# Tuning an antibody Fv against a histidine kinase

Target, a Flavobacteriaceae histidine kinase or one domain of it: MDKPSLIYINKLSNGDEAFFKRLINVINIEFPQEKELYYYNINTNKYDIAADSVHKLKHKISILSFETGYQIASQHEDNLRAGNNTLAEEFDRVLILITKFLISL

Starting antibody Fv: VH: QVQLQQSGAEVMKPGASVKISCKGTGYIFGSDDIEWVKQRPGHGLERIGEIDPYDGETNYNEKFRGKATFTADKSSKTAYMQLSSLTSEDSAVYYCARENYRPVDGLYWGQGTSVTVSS VL: DVLMTQTPLSLPVSLGDQASISCRSSQSLANLLGNTYLEWYLQKPGQSPKLLIYKVSNRASGVPDRFSGSGSGTDFTLKISRVEAEDLGVYYCFQRLLSFRTFGGGTKLEIK

Here is the predicted structure of the unmutated complex.
């Protein structure tokens, strides 16, 4: 499994420090909220609602250049909307890797 | 709710090795790092290091390199710490703690394992 | 490695008193995002440590509102507005920012 990085964020911002900080700030605010809501709904078996959180989290995963994480998230979203959680363990790992990465910045 | 159950108290002779277990229940064990912490009687908490049960990656406090060895077994949901070449300085309570990343960050602790090294 | 220095080492109080415990780190505990990874734990006699405060000022679930955390950069404070008997024990600050995570030396809250 690859790892999150700032490669794409750096490419998008192209030396524009204000834009870089805005992207980072969006992740800093939204990722924890979306993660919290995901775990609440997955732990109460509300898979359709959890899938909405996974959908939003996919944007953060993509911006963080986390390609295998995005593939897992896409399939997990589809699985949740179909009523199953077979990728819940794998998606949990994706979120942990992002969380650790963000702490380490 | 996740629980960490540690193995029972150990009385050991100097020079021996001991292996302490830390079993997780109620969640997917391989999701959280496991921290190991030493506490000698009347002393504070001293971090030994951590293991990531998912890939087996370890990080040791340099003070404990060569003294402690971490392993983990995902199938049994158990992390282990082996302490080698025991001396009286190794007499302590040893904690495992789960490093939680969801929803609230923090350490969630086992009950502790007492190791006594008799001279 | 980050050094975590707690003061005082022992804090005698009467029940109902306000208590204040200080933790100083040898370097900033803030990451690039501006989040500060400083935690407080309470270890009651004969028990495992339990999380009280995370990210400087956020109370863990079930922690009474008489506990508050504050601070930034390298200087942090835990306050107990009205000490109760169940608050007695040893308080530890803990930095979670760097891979070499570190406890403070502890502060024993005890009855005068």
């Amino acid at each position: 499994m690859d790892k999150p990085s700032l490669i794409y964020i750096n490419k998008l911002s192209n030396g524009d420090e204000a834009f870089f900080k805005r992207l980072i700030n969006v992740i800093n605010i939204e990722f924890p909220q979306e993660k919290e809501l995901y775990y609440y709904n997955i732990n109460t078996n509300k898979y359709d609602i959890a899938a909405d959180s996974v959908h939003k989290l996919k944007h953060k995963i993509s911006i963080l250049s986390f390609e295998t994480g995005y593939q897992i998230a896409s399939q997990h979203e589809d699985n949740l909307r179909a009523g199953n959680n077979t990728l819940a363990e794998e998606f949990d790992r994706v979120l942990i890797l992002i969380t650790k990465f963000l702490i380490s910045l | 709710q996740v629980q960490l159950q540690q193995s029972g108290a150990e009385v050991m002779k100097p020079g021996a090795s001991v292996k302490i277990s830390c079993k997780g229940t109620g969640y997917i064990f391989g999701s959280d790092d496991i921290e190991w912490v030493k506490q000698r009687p009347g002393h504070g908490l001293e971090r030994i290091g951590e293991i990531d049960p998912y890939d087996g990656e370890t990080n040791y406090n340099e003070k404990f390199r060569g003294k402690a060895t971490f392993t983990a077994d995902k199938s049994s949901k158990t992390a282990y710490m082996q302490l080698s070449s025991l001396t009286s300085e190794d007499s302590a309570v040893y904690y495992c703690a789960r490093e939680n990343y969801r929803p609230v960050d923090g350490l969630y602790w086992g009950q502790g394992t007492s190791v006594t090294v008799s001279s | 490695d980050v050094l975590m220095t707690q003061t005082p080492l022992s804090l005698p109080v009467s029940l109902g008193d306000q208590a204040s415990i200080s933790c100083r780190s040898s370097q900033s505990l803030a990451n690039l995002l501006g989040n500060t990874y400083l935690e407080w734990y309470l270890q009651k006699p004969g028990q495992s440590p339990k999380l009280l405060i995370y990210k400087v000022s956020n109370r863990a679930s079930g922690v009474p509102d008489r506990f508050s955390g504050s601070g930034s950069g390298t200087d942090f404070t835990l306050k107990i507005s009205r000490v109760e008997a169940e608050d007695l024990g040893v308080y530890y600050c803990f930095q979670r920012l760097l891979s070499f995570r570190t406890f403070g030396g502890g502060t024993k809250l005890e009855i005068k």

Binder residues are marked HC (heavy chain) or LC (light chain) and numbered sequentially along each chain; unmarked residues are the target's. All structures and outcomes here are predictions from a structural model and have not been verified by experiment.

The site is mostly helical. In the starting design, the heavy chain meets charged Asp92, Arg93 and Lys100 and nonpolar Ile96 and Ile103. The light chain's CDR-L1 loop lies against Ile24, Asn28, Leu102, Ile103 and the terminal Leu105. Each round mutates the working design, the best so far, and is compared with it.

## Round 1

Is HC D105I + LC L33Y predicted to bind more strongly or more weakly?

Result: Far more weakly. No reliable pose emerges. HC Asp105 has no steady contact, whereas LC Leu33 nestles against Ile24, Asn28, Leu102 and Leu105. Tyrosine may fit poorly there, though either mutation could be responsible.

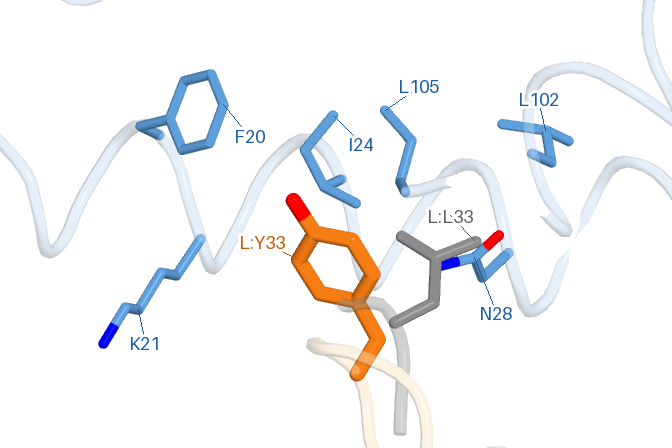
LC L33Y near Ile24, Asn28, Leu102 and Leu105, with the old side chain gray, the new one orange and target residues blue. Dashes in these pictures mark polar contacts in a single prediction; the text goes by what most predictions agree on, which may be fewer bonds.

## Round 2

Does HC Y101F + LC F100S enhance predicted binding?

Result: Yes, and this becomes the working design. Like the tyrosine, HC Phe101 rests on Ile96, Thr99, Lys100 and Ile103 and makes a backbone hydrogen bond to Lys35, so the hydroxyl seems dispensable. LC 100 has no steady contact in either form. The contacts leave the gain unexplained.

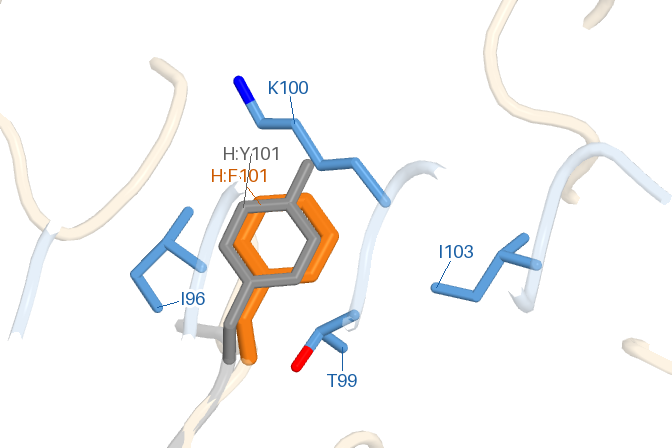
HC Y101F with Ile96, Thr99, Lys100 and Ile103.

## Round 3

How would you categorise the predicted effect of HC Y54K + F101Y + R102L on affinity?

Result: Strongly affinity-reducing. The antibody adopts a different pose. HC 54 leaves Arg93 to pair with Glu67, HC 101 moves to His55, Lys56 and His59, and HC Leu102 lands on Leu23, Val26, Ile27 and Ile63. Tyrosine at HC 101 supported the original pose, so likelier causes are losing HC Arg102's salt bridge to Asp92 or placing lysine beside positive Arg93.

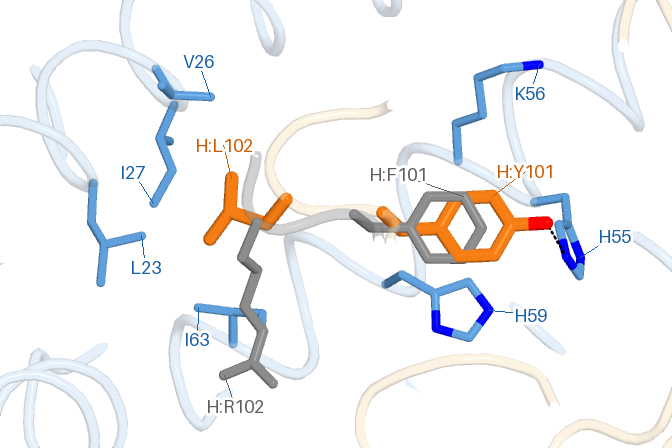
HC F101Y + R102L with Leu23, Ile27, His55 and His59, the old binder laid onto the new pose.

## Round 4

Does HC Y54E + LC N31V + L32Y tend to improve or spoil modelled binding?

Result: It spoils it badly. The model cannot place the variant with confidence. Beforehand, HC Tyr54 leans on Arg93, LC Leu32 holds Leu105, and LC Asn31 hydrogen-bonds to the backbone of Leu102 and Ile103. A valine side chain cannot make those bonds, one plausible cause among three.

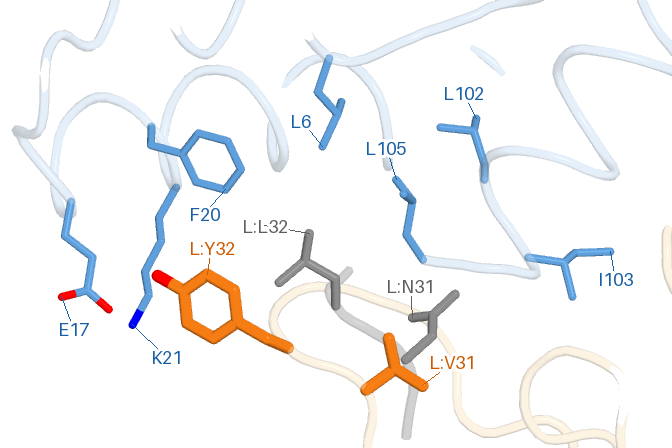
LC N31V + L32Y near Phe20, Leu102, Ile103 and Leu105, the variant laid onto the earlier pose.

## Round 5

Is LC L97S + L98G expected to keep, gain or lose binding?

Result: Likely to gain, so both mutations are carried forward. LC 97 has no steady contact before or after, and LC 98 goes from resting on Ser104 to just grazing it. Smaller residues might let CDR-L3 settle better, but the contacts offer no explanation.

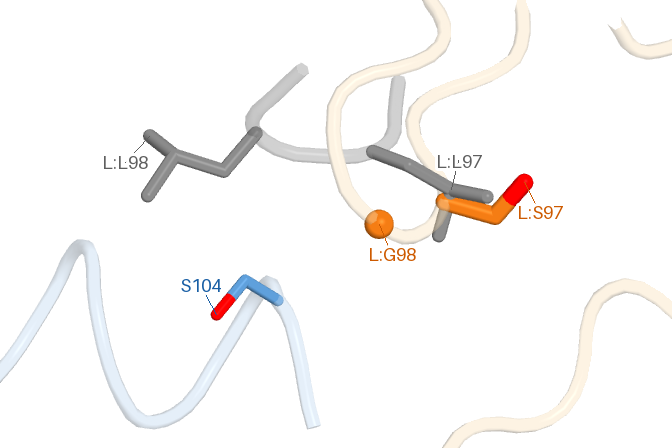
LC L97S + L98G with Ser104, the old binder laid onto the new pose.

## Round 6

Would LC N31D + Y37R be worth keeping for predicted binding?

Result: No, it declines sharply. No dependable pose remains. Aspartate lacks the amide donor with which LC Asn31 can bond to the backbone of Leu102 and Ile103, while arginine brings charge where LC Tyr37 covers nonpolar Ile103. Either could be costly.

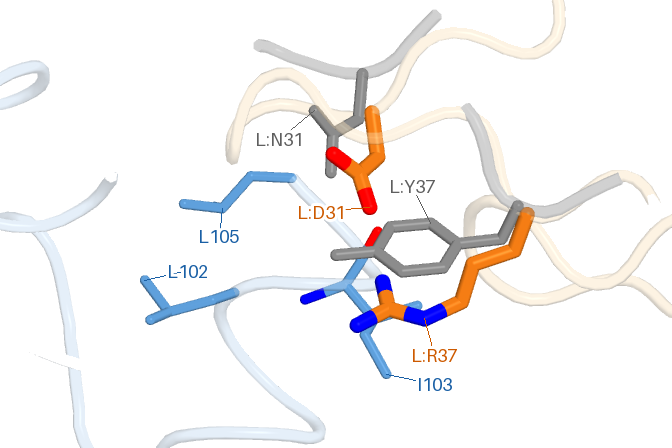
LC N31D + Y37R near Leu102, Ile103 and Leu105, the variant laid onto the earlier pose.

## Round 7

Is HC F101M + LC L32N + L33Y a stronger or weaker binder in the model?

Result: Much weaker. HC Met101 retains the phenylalanine's contacts, which points toward the light chain. LC Asn32 loses the leucine's hold on Phe20 and Leu105, and LC Tyr33 gives up Asn28 and Leu102 while reaching Lys21. The hydrogen bonds from LC Asn31 and LC Asn35 also vanish, suggesting that the loop works as a unit.

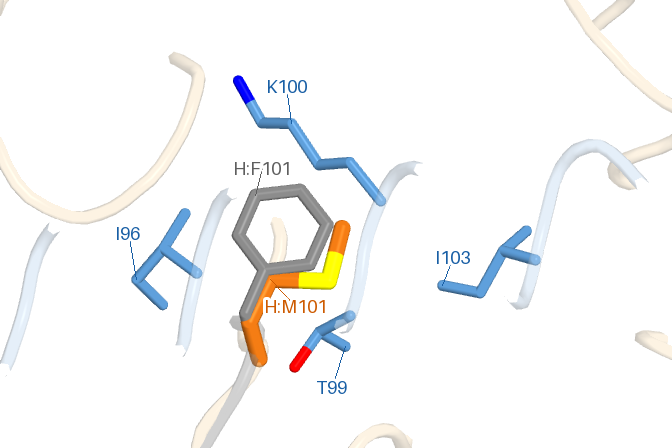
HC F101M with Ile96, Thr99, Lys100 and Ile103.

## Round 8

Does HC D55S + LC L33N enhance computed binding?

Result: No, it greatly reduces it. Short, neutral HC Ser55 cannot replace the salt bridge to Arg93. Polar LC Asn33 touches only Asn28, abandoning Ile24, Leu102 and Leu105. Elsewhere, HC Ser31 loses its bond to Asp92, and HC Phe101 loses Lys35 and Ile96. Both mutations remove contacts, so their shares are unclear.

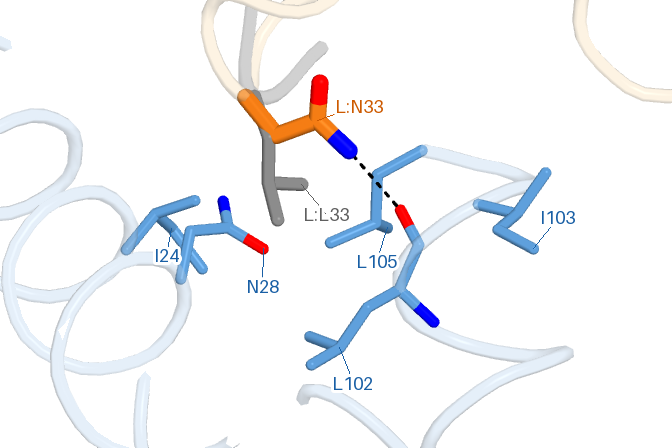
LC L33N with Ile24, Asn28, Leu102 and Leu105.

## Round 9

Is HC D32V + LC L33P + Y37D predicted to be affinity-enhancing, affinity-reducing or neutral?

Result: Strongly affinity-reducing. The pose becomes uncertain. HC Asp32 only brushes Ile96, so the light-chain mutations look more suspect. Proline restricts the backbone at LC 33, where leucine's backbone bonds to Asn28, and aspartate at LC 37 swaps a ring for a charge beside Ile103.

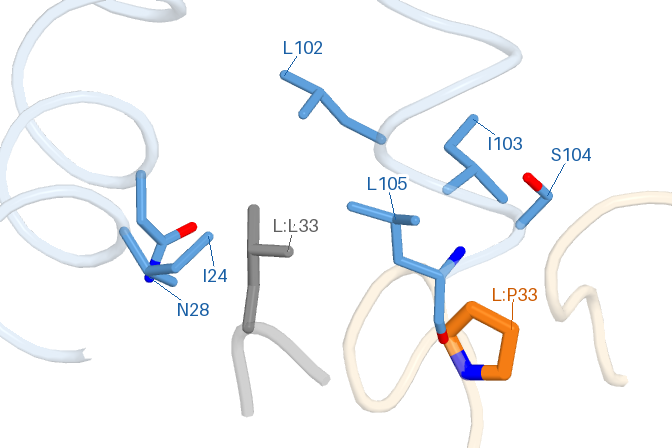
LC L33P near Ile24, Asn28, Leu102 and Leu105, the variant laid onto the earlier pose.

## Round 10

Does LC L32Q + L33H improve or spoil predicted binding?

Result: It spoils it severely. No convincing pose is found. Together the two leucines cover Phe20, Ile24, Leu102 and Leu105, a greasy surface that probably suits polar glutamine and histidine poorly.

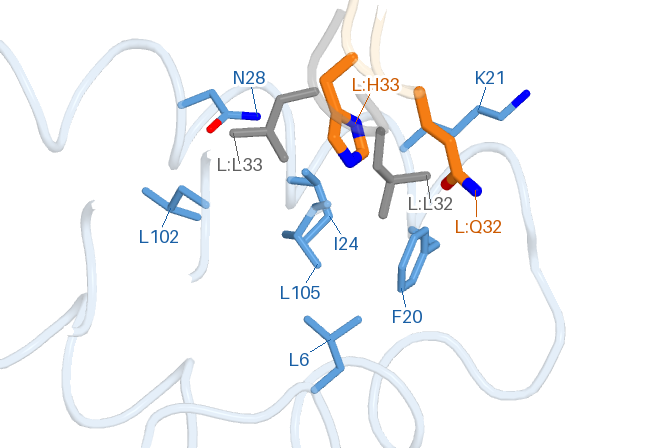
LC L32Q + L33H with Phe20, Ile24, Leu102 and Leu105.

## Round 11

Is LC N31S + L33T expected to keep, gain or lose binding?

Result: Likely to lose. The shorter LC Ser31 drops the bonds to the Leu102 and Ile103 backbone and merely skims Leu105. LC Thr33 loses Leu102 but keeps Ile24, Asn28 and Leu105, which may limit the damage. HC Ser31's bond to Asp92 also goes.

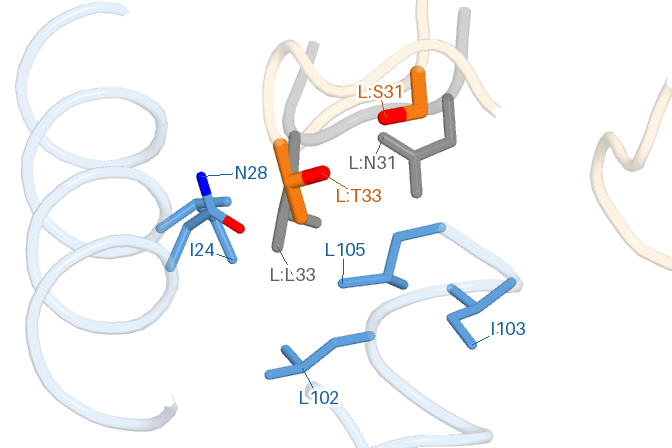
LC N31S + L33T with Ile24, Asn28, Leu102, Ile103 and Leu105.

## Round 12

Going by predicted binding, is HC F101Y + LC A30L + L33A worth adopting?

Result: No, binding declines. LC Ala33 keeps Asn28 but seems too short for Ile24, Leu102 and Leu105. HC Tyr101 packs as before, though without the backbone bond to Lys35, and LC 30 still has no steady contact. LC Asn31 picks up Leu105, while HC Ser31 loses its bond to Asp92. The lost leucine packing is a likely contributor.

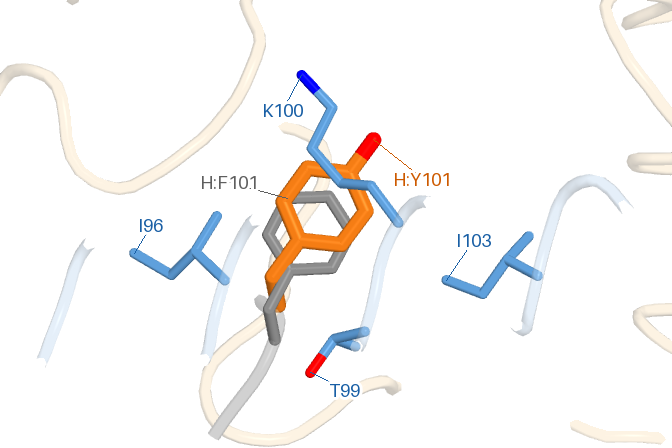
HC F101Y with Ile96, Thr99, Lys100 and Ile103.

## Round 13

Is HC R102F + LC Y37M predicted to be a stronger or weaker binder?

Result: Far weaker. The model settles on no trustworthy pose. HC Arg102 lies against Tyr39 and Ile96 and pairs with Asp92; phenylalanine could pack but cannot supply the charge. Replacing the LC Tyr37 ring on Ile103 with flexible methionine may add to the loss.

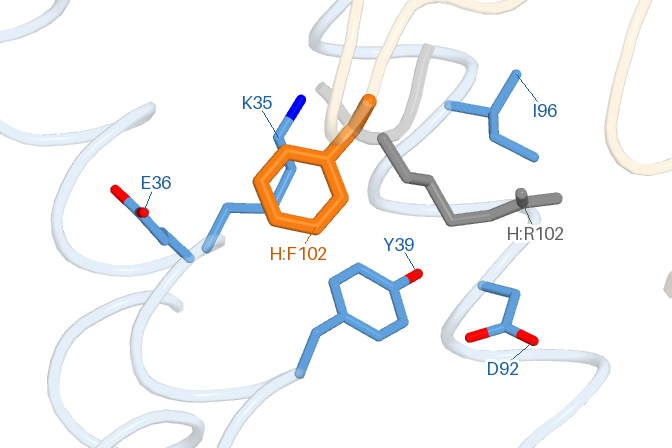
HC R102F with Tyr39, Asp92 and Ile96.

## Round 14

Does HC G30T + N100P + P103K enhance modelled binding?

Result: Yes, and it becomes the working design. HC Thr30 gains only a glancing contact with Arg93, and HC 100 and HC 103 have no steady contact before or after. However, HC Arg102 gains a backbone bond to Lys35 while losing Ile96, and LC Asn31 now rests on Leu105. Relocating a proline may reshape CDR-H3 favorably, though no mutation is tested alone.

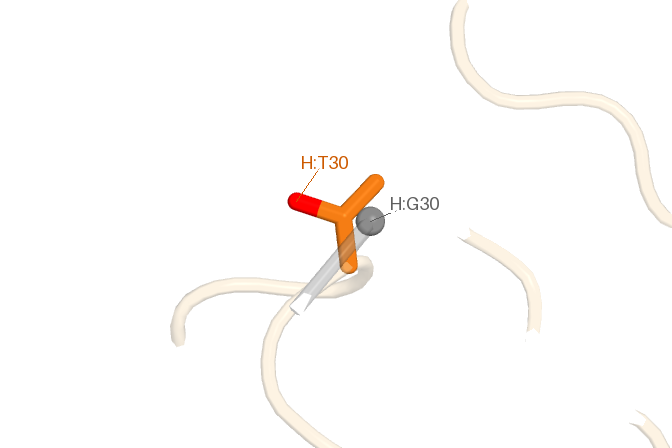
HC G30T, with no target residue close enough to be drawn.

## Round 15

How would you categorise HC R102M + LC L33F + R96M for predicted affinity?

Result: Strongly affinity-reducing. No credible pose survives. Methionine cannot form HC Arg102's salt bridge to Asp92, and a rigid ring may not fit LC Leu33's place among Ile24, Leu102 and Leu105. LC Arg96 has only faint contact with Ile103 to lose, although it could have a structural role.

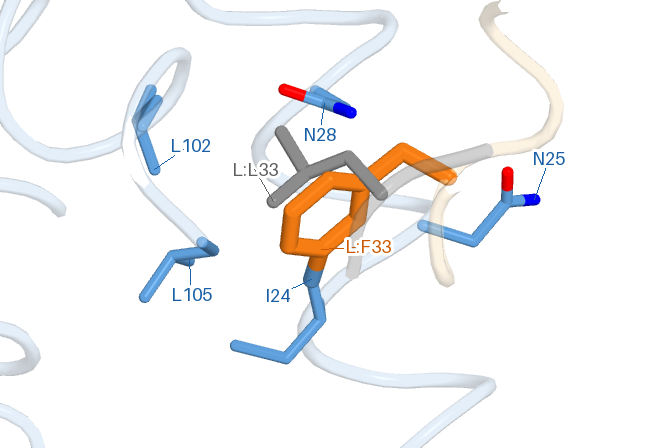
LC L33F with Ile24, Asn28, Leu102 and Leu105.

## The final design

The best design comes from round 14 and is predicted to bind far better than the start, with a confidently modelled interface. It carries HC G30T + N100P + Y101F + P103K and LC L97S + L98G + F100S.

Final sequence: VH: QVQLQQSGAEVMKPGASVKISCKGTGYIFTSDDIEWVKQRPGHGLERIGEIDPYDGETNYNEKFRGKATFTADKSSKTAYMQLSSLTSEDSAVYYCAREPFRKVDGLYWGQGTSVTVSS VL: DVLMTQTPLSLPVSLGDQASISCRSSQSLANLLGNTYLEWYLQKPGQSPKLLIYKVSNRASGVPDRFSGSGSGTDFTLKISRVEAEDLGVYYCFQRSGSSRTFGGGTKLEIK

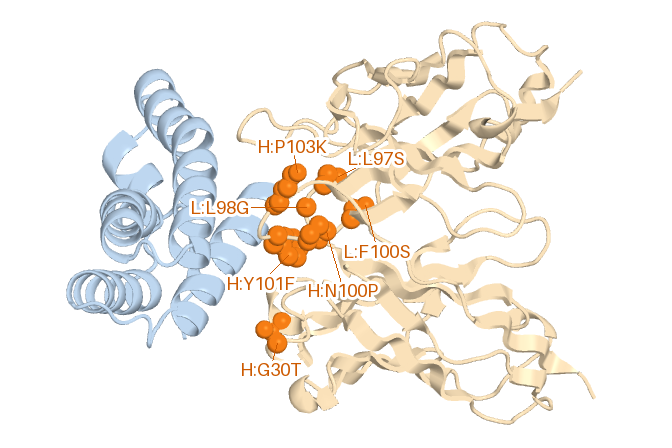
The whole final complex, with the target pale blue, the binder pale orange and side chains that differ from the start as orange spheres.

## What this target wants

On the heavy chain, the predictions favor complementary charges beside a hydrophobic anchor. Aspartates at HC 33, 52 and 55 pair with Arg93 and Lys100, HC Tyr54 leans on Arg93, and HC Arg102 and HC Ser31 engage Asp92. An aromatic ring at HC 101, phenylalanine in the best design, covers Ile96, Thr99, Lys100 and Ile103.

On the light chain, they favor leucines at LC 32 and 33 for the patch formed by Phe20, Ile24, Leu102 and Leu105. Asparagines at LC 31 and 35 supply hydrogen bonds to the target's backbone and Asn28, and LC Tyr37 shields Ile103.

The predictions disfavor removing the salt bridges, replacing LC Asn31 or LC Tyr37, and putting polar, small or aromatic residues in place of the two leucines. Since mutations always come in groups, these individual preferences are inferences. Every predicted gain preserves the core contacts and includes changes at positions with little or no target contact, making the loop margins the most promising place to explore.